# Reading the interface of a minibinder for an Actinomycetota repressor

The target was a transcriptional repressor from Actinomycetota, or possibly one domain of it: MAPAAGNVAHMSEAVIDDEVAVLLDAVDQRYTTGRRRLVAALQEGVGPLTINEISATDENLPQSSIYRNLAVLEEAGVVTRIVTNDDFARYELAEKLTAHHHHHLICTACGIVVDFELDGRVERTLDQALAGAAKEAGFTPMDHRLDLLGLCRDCQ

The starting design was this 64-residue minibinder: SIIKIVLYVKLNGKWYEFEYFPDNNAFEFYRLDDDEAEDEDFLEYLKEEFKEVLRLLYRLLFGN

This is the structural model for those sequences.
């Protein structure tokens, strides 16, 4: 039997749950059973998930509950919503919970999406540049995402 | 092979999309949220500032 989520390959479920509870408490929200199931689904997913994909992962998560709870989780900084021109919104756990920054490689011909991580030095430099540009506009940066678009091996 | 770099940034509750095409050194900018009119000077400021961010990012990823 595979180990519990976050016990061997990830941060332990208890550690992630503790951090999520803290984040939710900061916005005066509770870490309900439905929210725990949502977090677990995102934790087990490969890459960012749509609401339909989340619903397919756990039969005990009706879509209406998913919509409502994702709004709360996003406000609390537990999940990140990924918006693209023509795609449905996708959701993943916030970077502070997963301990990794990852971005997307997208094939413009077939549409395959592959997660990748930047070198930590590159990530820090990018974060500093974003903060600088946003600060001069008088804004606090809230979130960012990087996509590299090209042709995958099979579409070249 | 990389055709373009797309940077999405959430500023002041809204998402913006900045695109860089390395082969032509070309930039595109889009607002992703369908909402109220924004100050044109502010939009021009964003376009110019994030060109420099994209140039920096390209150098960090692919070159010197």
């Amino acid at each position: 039997m595979a180990p519990a989520a976050g016990n061997v390959a990830h941060m332990s479920e208890a550690v992630i749950d503790d951090e999520v509870a803290v984040l939710l408490d900061a916005v005066d929200q509770r870490y309900t059973t439905g929210r725990r199931r949502l977090v677990a689904a995102l934790q087990e997913g490969v890459g960012p998930l749509t609401i339909n994909e989340i619903s397919a992962t756990d039969e005990n998560l009706p879509q209406s509950s998913i919509y409502r709870n994702l709004a709360v989780l996003e406000e609390a900084g537990v999940v990140t919503r990924i918006v693209t021109n023509d795609d449905f919104a996708r959701y993943e756990l916030a970077e502070k919970l997963t301990a990794h920054h990852h971005h997307h490689l997208i094939c413009t011909a077939c549409g395959i999406v592959v997660d990748f991580e930047l070198d930590g030095r590159v990530e820090r430099t990018l974060d500093q540049a974003l903060a600088g540009a946003a600060k001069e506009a008088g804004f606090t940066p809230m979130d960012h995402r990087l996509d590299l678009l090209g042709l995958c091996r099979d579409c070249q | 092979s990389i055709i373009k770099i797309v940077l999405y940034v959430k500023l002041n509750g809204k998402w913006y999309e900045f695109e860089y095409f390395p082969d032509n050194n070309a930039f595109e900018f889009y607002r992703l949220d369908d909402d109220e009119a924004e100050d044109e000077d502010f939009l021009e400021y964003l376009k110019e500032e994030f060109k420099e961010v994209l140039r920096l990012l390209y150098r960090l990823l692919f070159g010197n």

The site had two parts. The binder's first strand paired with the target strand around M142 to G150 through backbone hydrogen bonds, placing binder side chains near target D143, R145, D147 and L149. Alongside it, the binder's helix covered a largely nonpolar surface, including V122, A129, L130, A133 and A137 on a target helix and F139 in the following loop.

All structures and binding effects described here were inferred by computation, not observed in experiments. Each variant was built from and compared with the working design, meaning the best one up to that point. Swaps always refer to binder residues.

## 1. L32R/F62W

L32R/F62W was predicted to be harmless but brought no gain. Of these loop positions, W62 rested against target L148, which phenylalanine had only grazed. R32 traded a faint contact with target V83 for a place near the like-charged target R145. Better packing and repulsion may have cancelled, or neither mattered much. The starting design stayed.

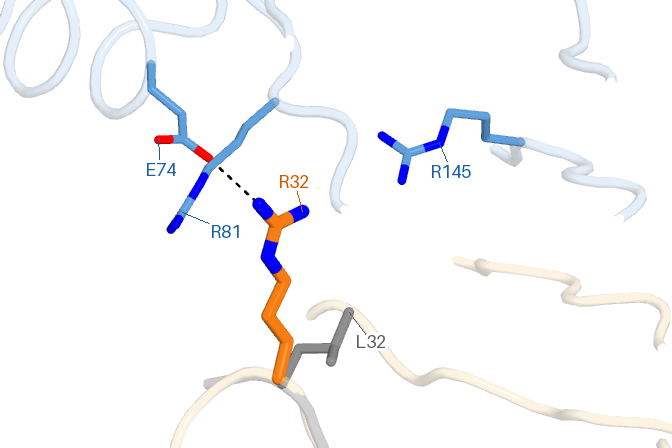
L32R near target E74, R81 and R145, with the old binder laid onto the new pose; close-ups show the old side chain in gray, the new one in orange and target residues in blue. These views use one predicted model apiece and draw its polar contacts as dashes; the text goes by what most predictions agree on, which may be fewer bonds.

## 2. I2N/K10L

With I2N/K10L, the modelled interface was about as good as before, and neither swap was kept. On the first strand, L10 reproduced lysine's backbone bonds and packing with target M142 and D143, suggesting that the charge was dispensable. N2 remained peripheral, while neighbouring S1 and I3 lost their backbone bonds to the target at no apparent net cost.

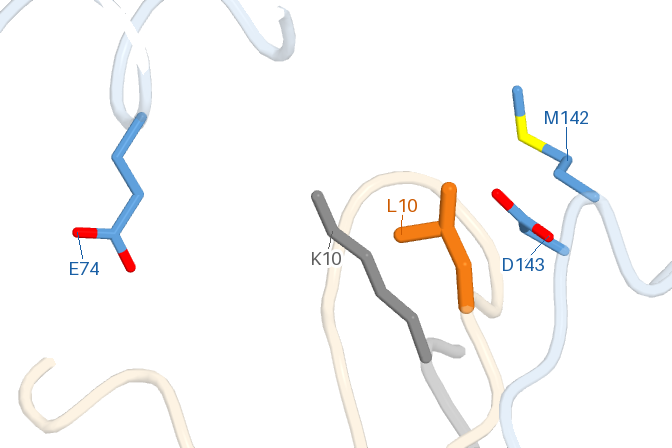
K10L with target E74, M142 and D143.

## 3. V6S/N12D

V6S/N12D was expected to leave affinity about unchanged and was set aside. Serine preserved the backbone bond to target D147 but gave up valine's packing against target L149. In the binder's loop, D12 lay against target F139 as asparagine had. The strand pairing apparently tolerated a small polar residue at position 6.

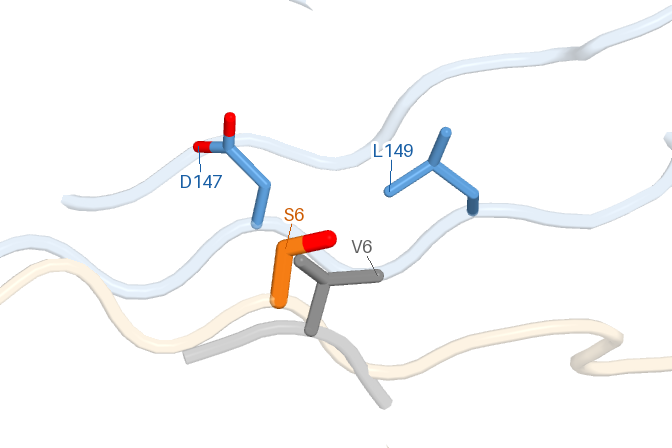
V6S beside target D147 and L149.

## 4. K4E/V6P

The modelled interface deteriorated sharply with K4E/V6P, which was discarded. K4 and V6 had bonded to the backbones of target L149 and D147, and the variant could no longer be placed reliably. Proline lacks an amide hydrogen and fits poorly within a strand, making it the likelier culprit, although the charge reversal at position 4 may have contributed.

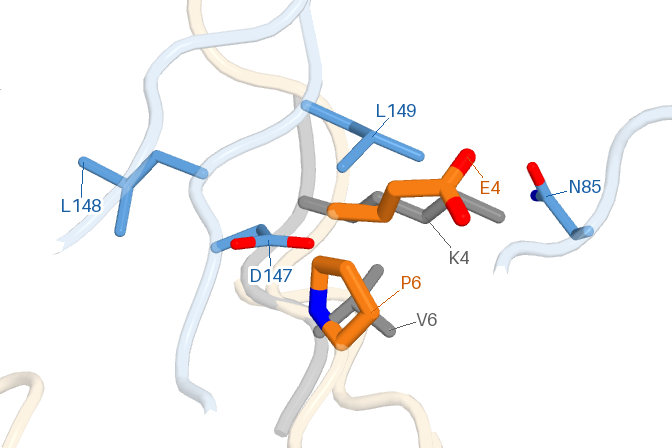
V6P and K4E with target N85, D147, L148 and L149.

## 5. I2N/V6R

I2N/V6R was expected to enhance affinity and became the working design. R6 retained valine's backbone bond to target D147 and its contact with L149, then added a salt bridge to D147 and a hydrogen bond to the backbone of target V83. Arginine suits such a spot because its long stem can pack while its charged tip reaches a carboxylate.

N2 again hardly engaged the target, and S1 and I3 lost their bonds as in variant 2. Since I2N had brought no evident gain there, V6R was the more plausible source of the improvement.

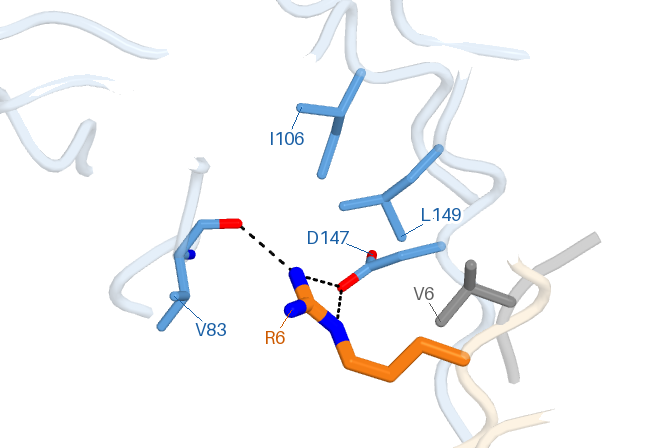
V6R among target V83, I106, D147 and L149.

## 6. I3T/L7D

I3T/L7D was predicted to be very harmful and was dropped. I3 had only skimmed target L149, and L7 had lightly met target L130, H144 and R145. The variant had no dependable bound arrangement from which to read new contacts. One possibility is that aspartate put a charge into the nonpolar space beside L130, disturbing the interface or the binder's own fold.

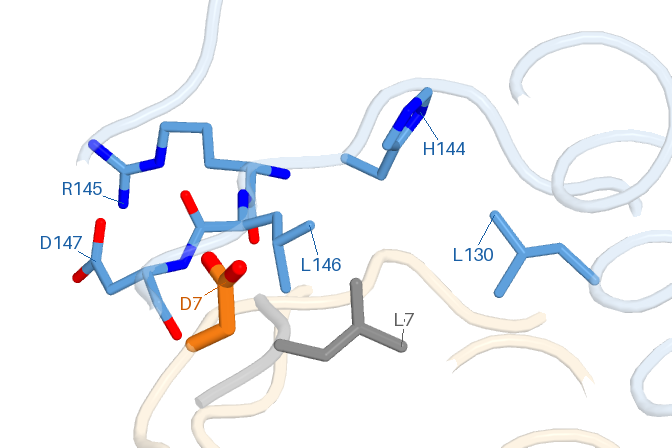
L7D, with the variant laid onto the earlier design's pose, near target L130 and H144 to D147.

## 7. R6V/D39S

R6V/D39S was expected to reduce affinity, so R6 stayed. Valine maintained the strand pairing and the contact with target L149, but lost the salt bridge to target D147 and the bond to V83. Binder position 39 had no lasting target contact in either form. This strengthened the case for arginine, though an indirect effect of D39S could not be excluded.

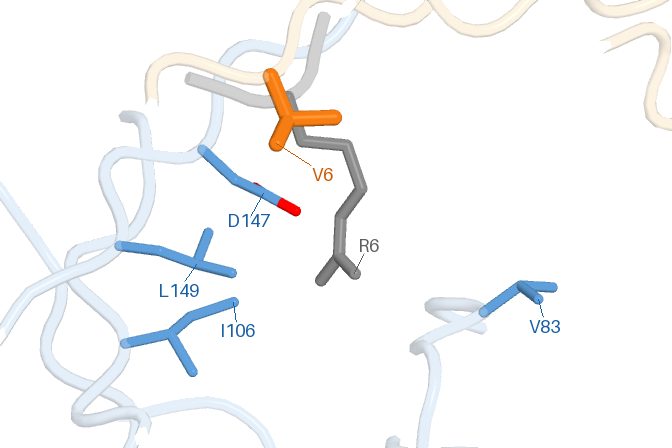
R6V with target V83, I106, D147 and L149.

## 8. F42Y/Y45Q

The helix swaps F42Y/Y45Q were predicted to be neutral and were not adopted. Position 42 shifted its packing from target A137 to F139. Q45 stayed against target A137 and replaced tyrosine's packing on E136 with a hydrogen bond to that residue's backbone. Binder N12 and L46 also gained contacts, a reminder that extra contacts need not make a better design.

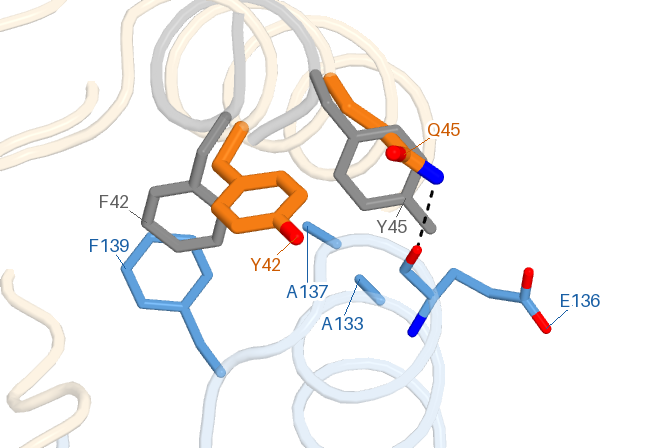
Y45Q and F42Y facing target A133, E136, A137 and F139.

## 9. I3L/L56I

I3L/L56I left the modelled interface about level, and the working design stood. Position 3 still only brushed target L149, while position 56 stayed at the fringe of target T125 and lost a faint contact with A129. Exchanging similar nonpolar side chains at the margins probably changed too little to matter.

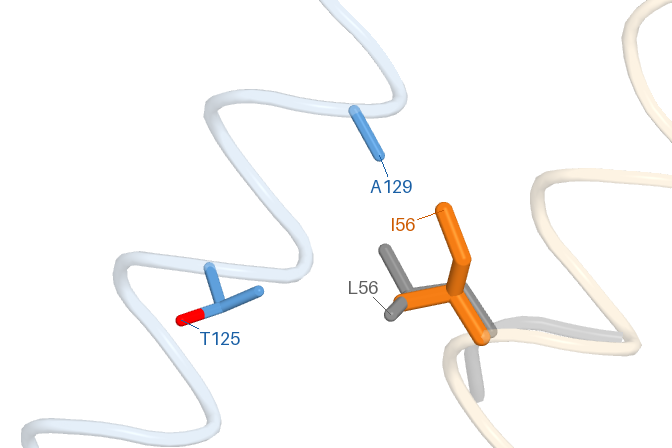
L56I next to target T125 and A129.

## 10. K4A/Y8W

K4A/Y8W was predicted to be harmful and was rejected. A4 preserved the backbone bond and packing with target L149. W8 did the same with target R145 and also reached D147. These contacts did not explain the decline, and neither strand swap could be blamed alone.

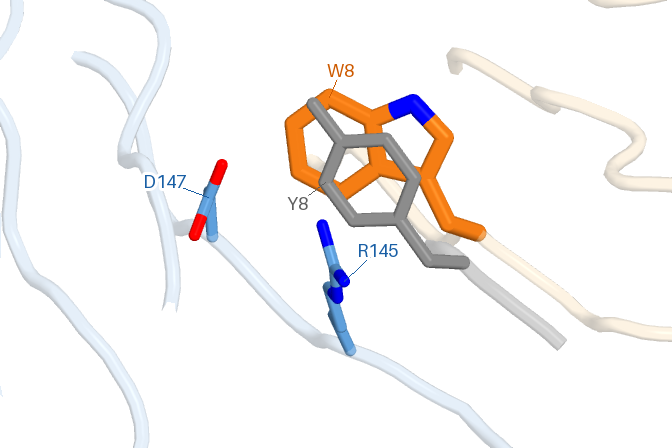
Y8W alongside target R145 and D147.

## 11. K4H/K10P

Little change in affinity was expected from K4H/K10P, which was not carried forward. H4 matched lysine's contacts with target L149. P10 lost the backbone bond to target D143 but still leaned against it, and binder L57 picked up target L126. Proline may have been easier to accommodate here, near the strand's end, than at the central position 6.

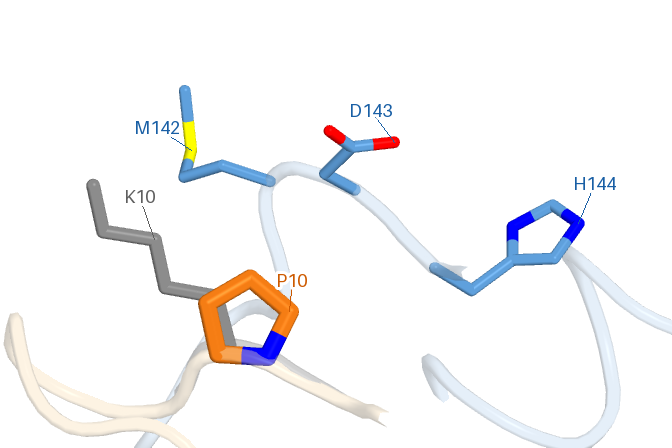
K10P with target M142, D143 and H144.

## 12. Y8R/F42Q

The modelled interface improved with Y8R/F42Q, and both swaps entered the working design. R8 kept the backbone bond to target R145 without tyrosine's packing. Where phenylalanine had rested on target A137, Q42 hydrogen-bonded to its backbone and lay against F139. An amide plausibly suits the end of the target helix, where backbone carbonyls are available.

Elsewhere, binder L7 settled against target L130, N12 bonded to target T140, and Y16 reached target F139, while R6 lost its bond to target V83. The gain could not be assigned to either swap alone.

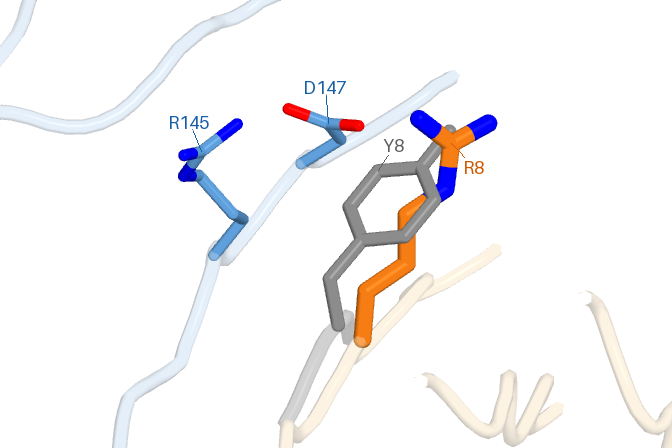
Y8R beside target R145 and D147.

## 13. E49I/L57Q

E49I/L57Q was expected to reduce affinity greatly and was discarded. On the binder helix, L57 had spanned target L126 and L146, whereas Q57 reached only L126. I49 retained target A133 but lost E136, and binder Q42 lost its bond to target A137. New packing along the binder strand did not compensate. Burying a polar amide among leucines was a likely cost, although E49I may have shared the blame.

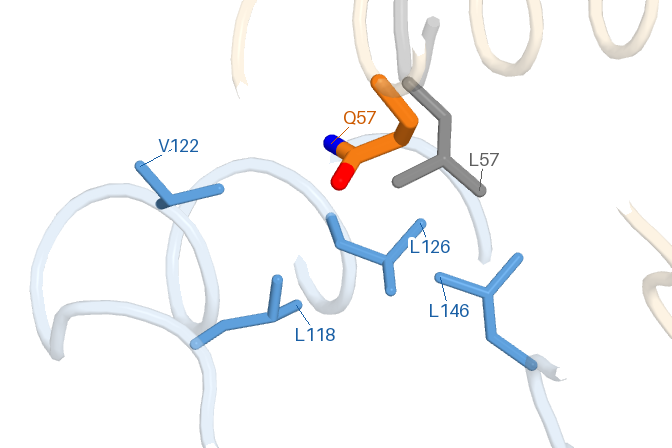
L57Q among target L118, V122, L126 and L146.

## 14. G13M/W15Q

With G13M/W15Q, the modelled interface deteriorated, so the pair was dropped. From the binder's second strand, W15 had covered target D143, H144 and R145, and glutamine made no persistent contact in its place. M13 added packing from the loop onto target M142, apparently too little to replace the broad indole ring.

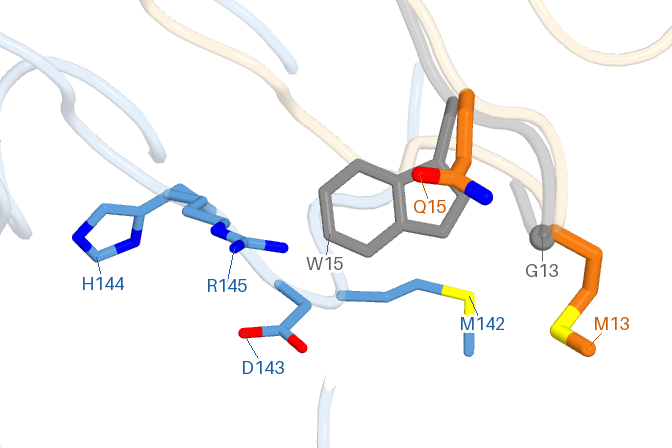
W15Q and G13M with target M142, D143, H144 and R145.

## 15. V9F/Y45K

V9F/Y45K was predicted to be severely harmful and was not kept. V9 had made only glancing contacts. The larger F9 pressed against target M142 and H144, while adjacent binder K10 lost its backbone bond to M142 and its packing on M142 and D143, suggesting that the ring crowded the strand pairing. K45 exchanged aromatic packing on target E136 for a bond to its backbone, which may also have carried a cost.

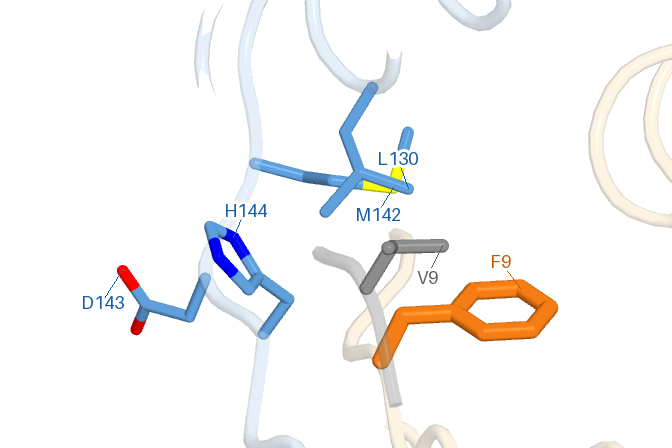
V9F near target L130, M142, D143 and H144.

## 16. Q42Y/F62Y

Q42Y/F62Y was expected to reduce affinity, leaving the working design in place. Y42 lost glutamine's bond to target A137 and scarcely met F139, and binder L7 and V53 both lost their packing against target L130. Position 62 remained marginal. Together with variants 8 and 12, this suggested that glutamine suited position 42 better than either aromatic residue.

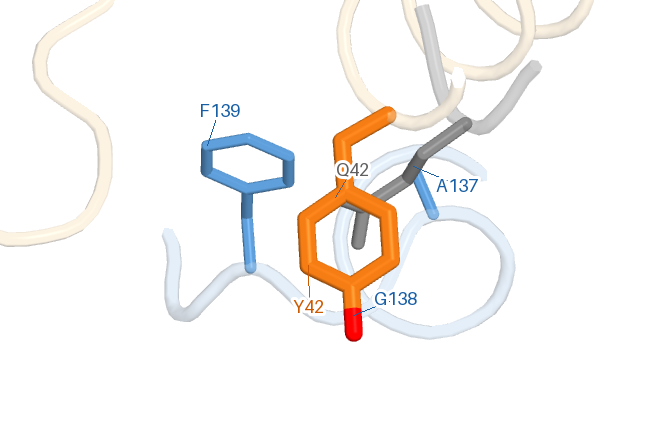
Q42Y by target A137, G138 and F139.

## 17. K4Y/L46V

The modelled interface deteriorated with K4Y/L46V, and both swaps were left out. Y4 kept the contacts with target L149, and V46 still met target A137 and F139. Binder L61 gained target L118, but Y16 lost target F139 and E49 lost target E136. The shorter valine may have loosened packing around F139, though the contacts gave no clear cause.

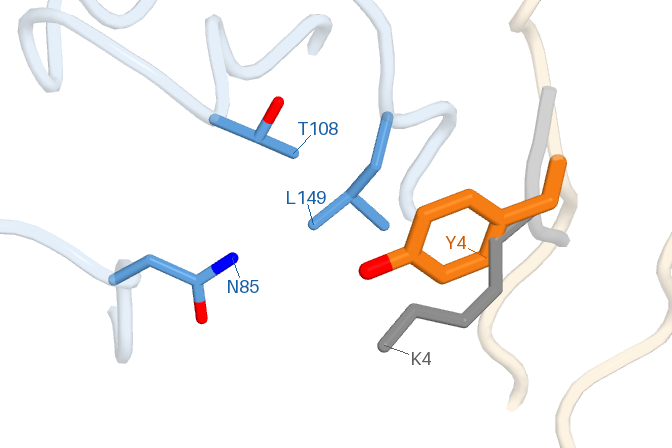
K4Y with target N85, T108 and L149.

## The final design and what this target wants

The best design overall was variant 12, which carried I2N/V6R/Y8R/F42Q. Its interface was confidently modelled and was predicted to be far better than the starting one.

Final sequence: SNIKIRLRVKLNGKWYEFEYFPDNNAFEFYRLDDDEAEDEDQLEYLKEEFKEVLRLLYRLLFGN

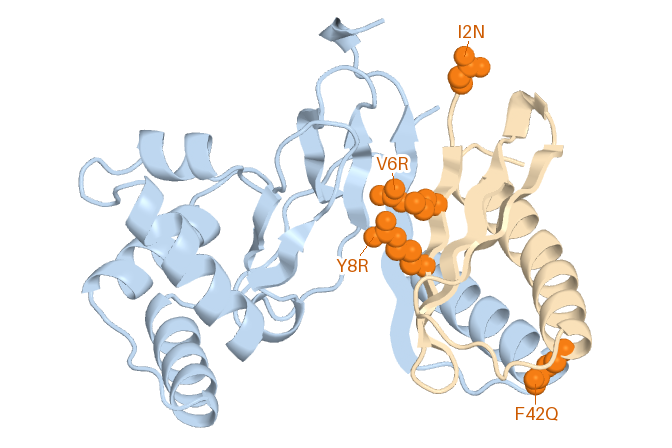
The whole final complex, with the target in pale blue, the binder in pale orange and side chains that differ from the start as orange spheres.

The predictions favored a binder strand that paired through positions 4, 6, 8 and 10 with target L149, D147, R145 and M142/D143. Arginine at position 6, reaching target D147, was the best-supported side-chain choice. Position 10 was permissive, and arginine at 8 had support only in combination with Q42. Between these positions, the favored design kept modest nonpolar residues, L7 and V9, with the large aromatic W15 covering the target strand nearby.

On the binder helix, the predictions favored glutamine at 42, where it could bond to the backbone of target A137, followed by a hydrophobic face of Y45, L46, F50, V53, L57, L60 and L61. L46 helped enclose target F139, and L57 sat between the target's helix and strand. F50, V53, L60 and L61 were never swapped, so their roles rested on contacts alone.

The predictions argued most strongly against variants with proline at 6, a negative charge at 7, a bulky ring at 9 or a polar residue at 57, and also against losing the ring at 15. Each of these came with a second swap, so they remain the likeliest things to avoid, without having been isolated as causes.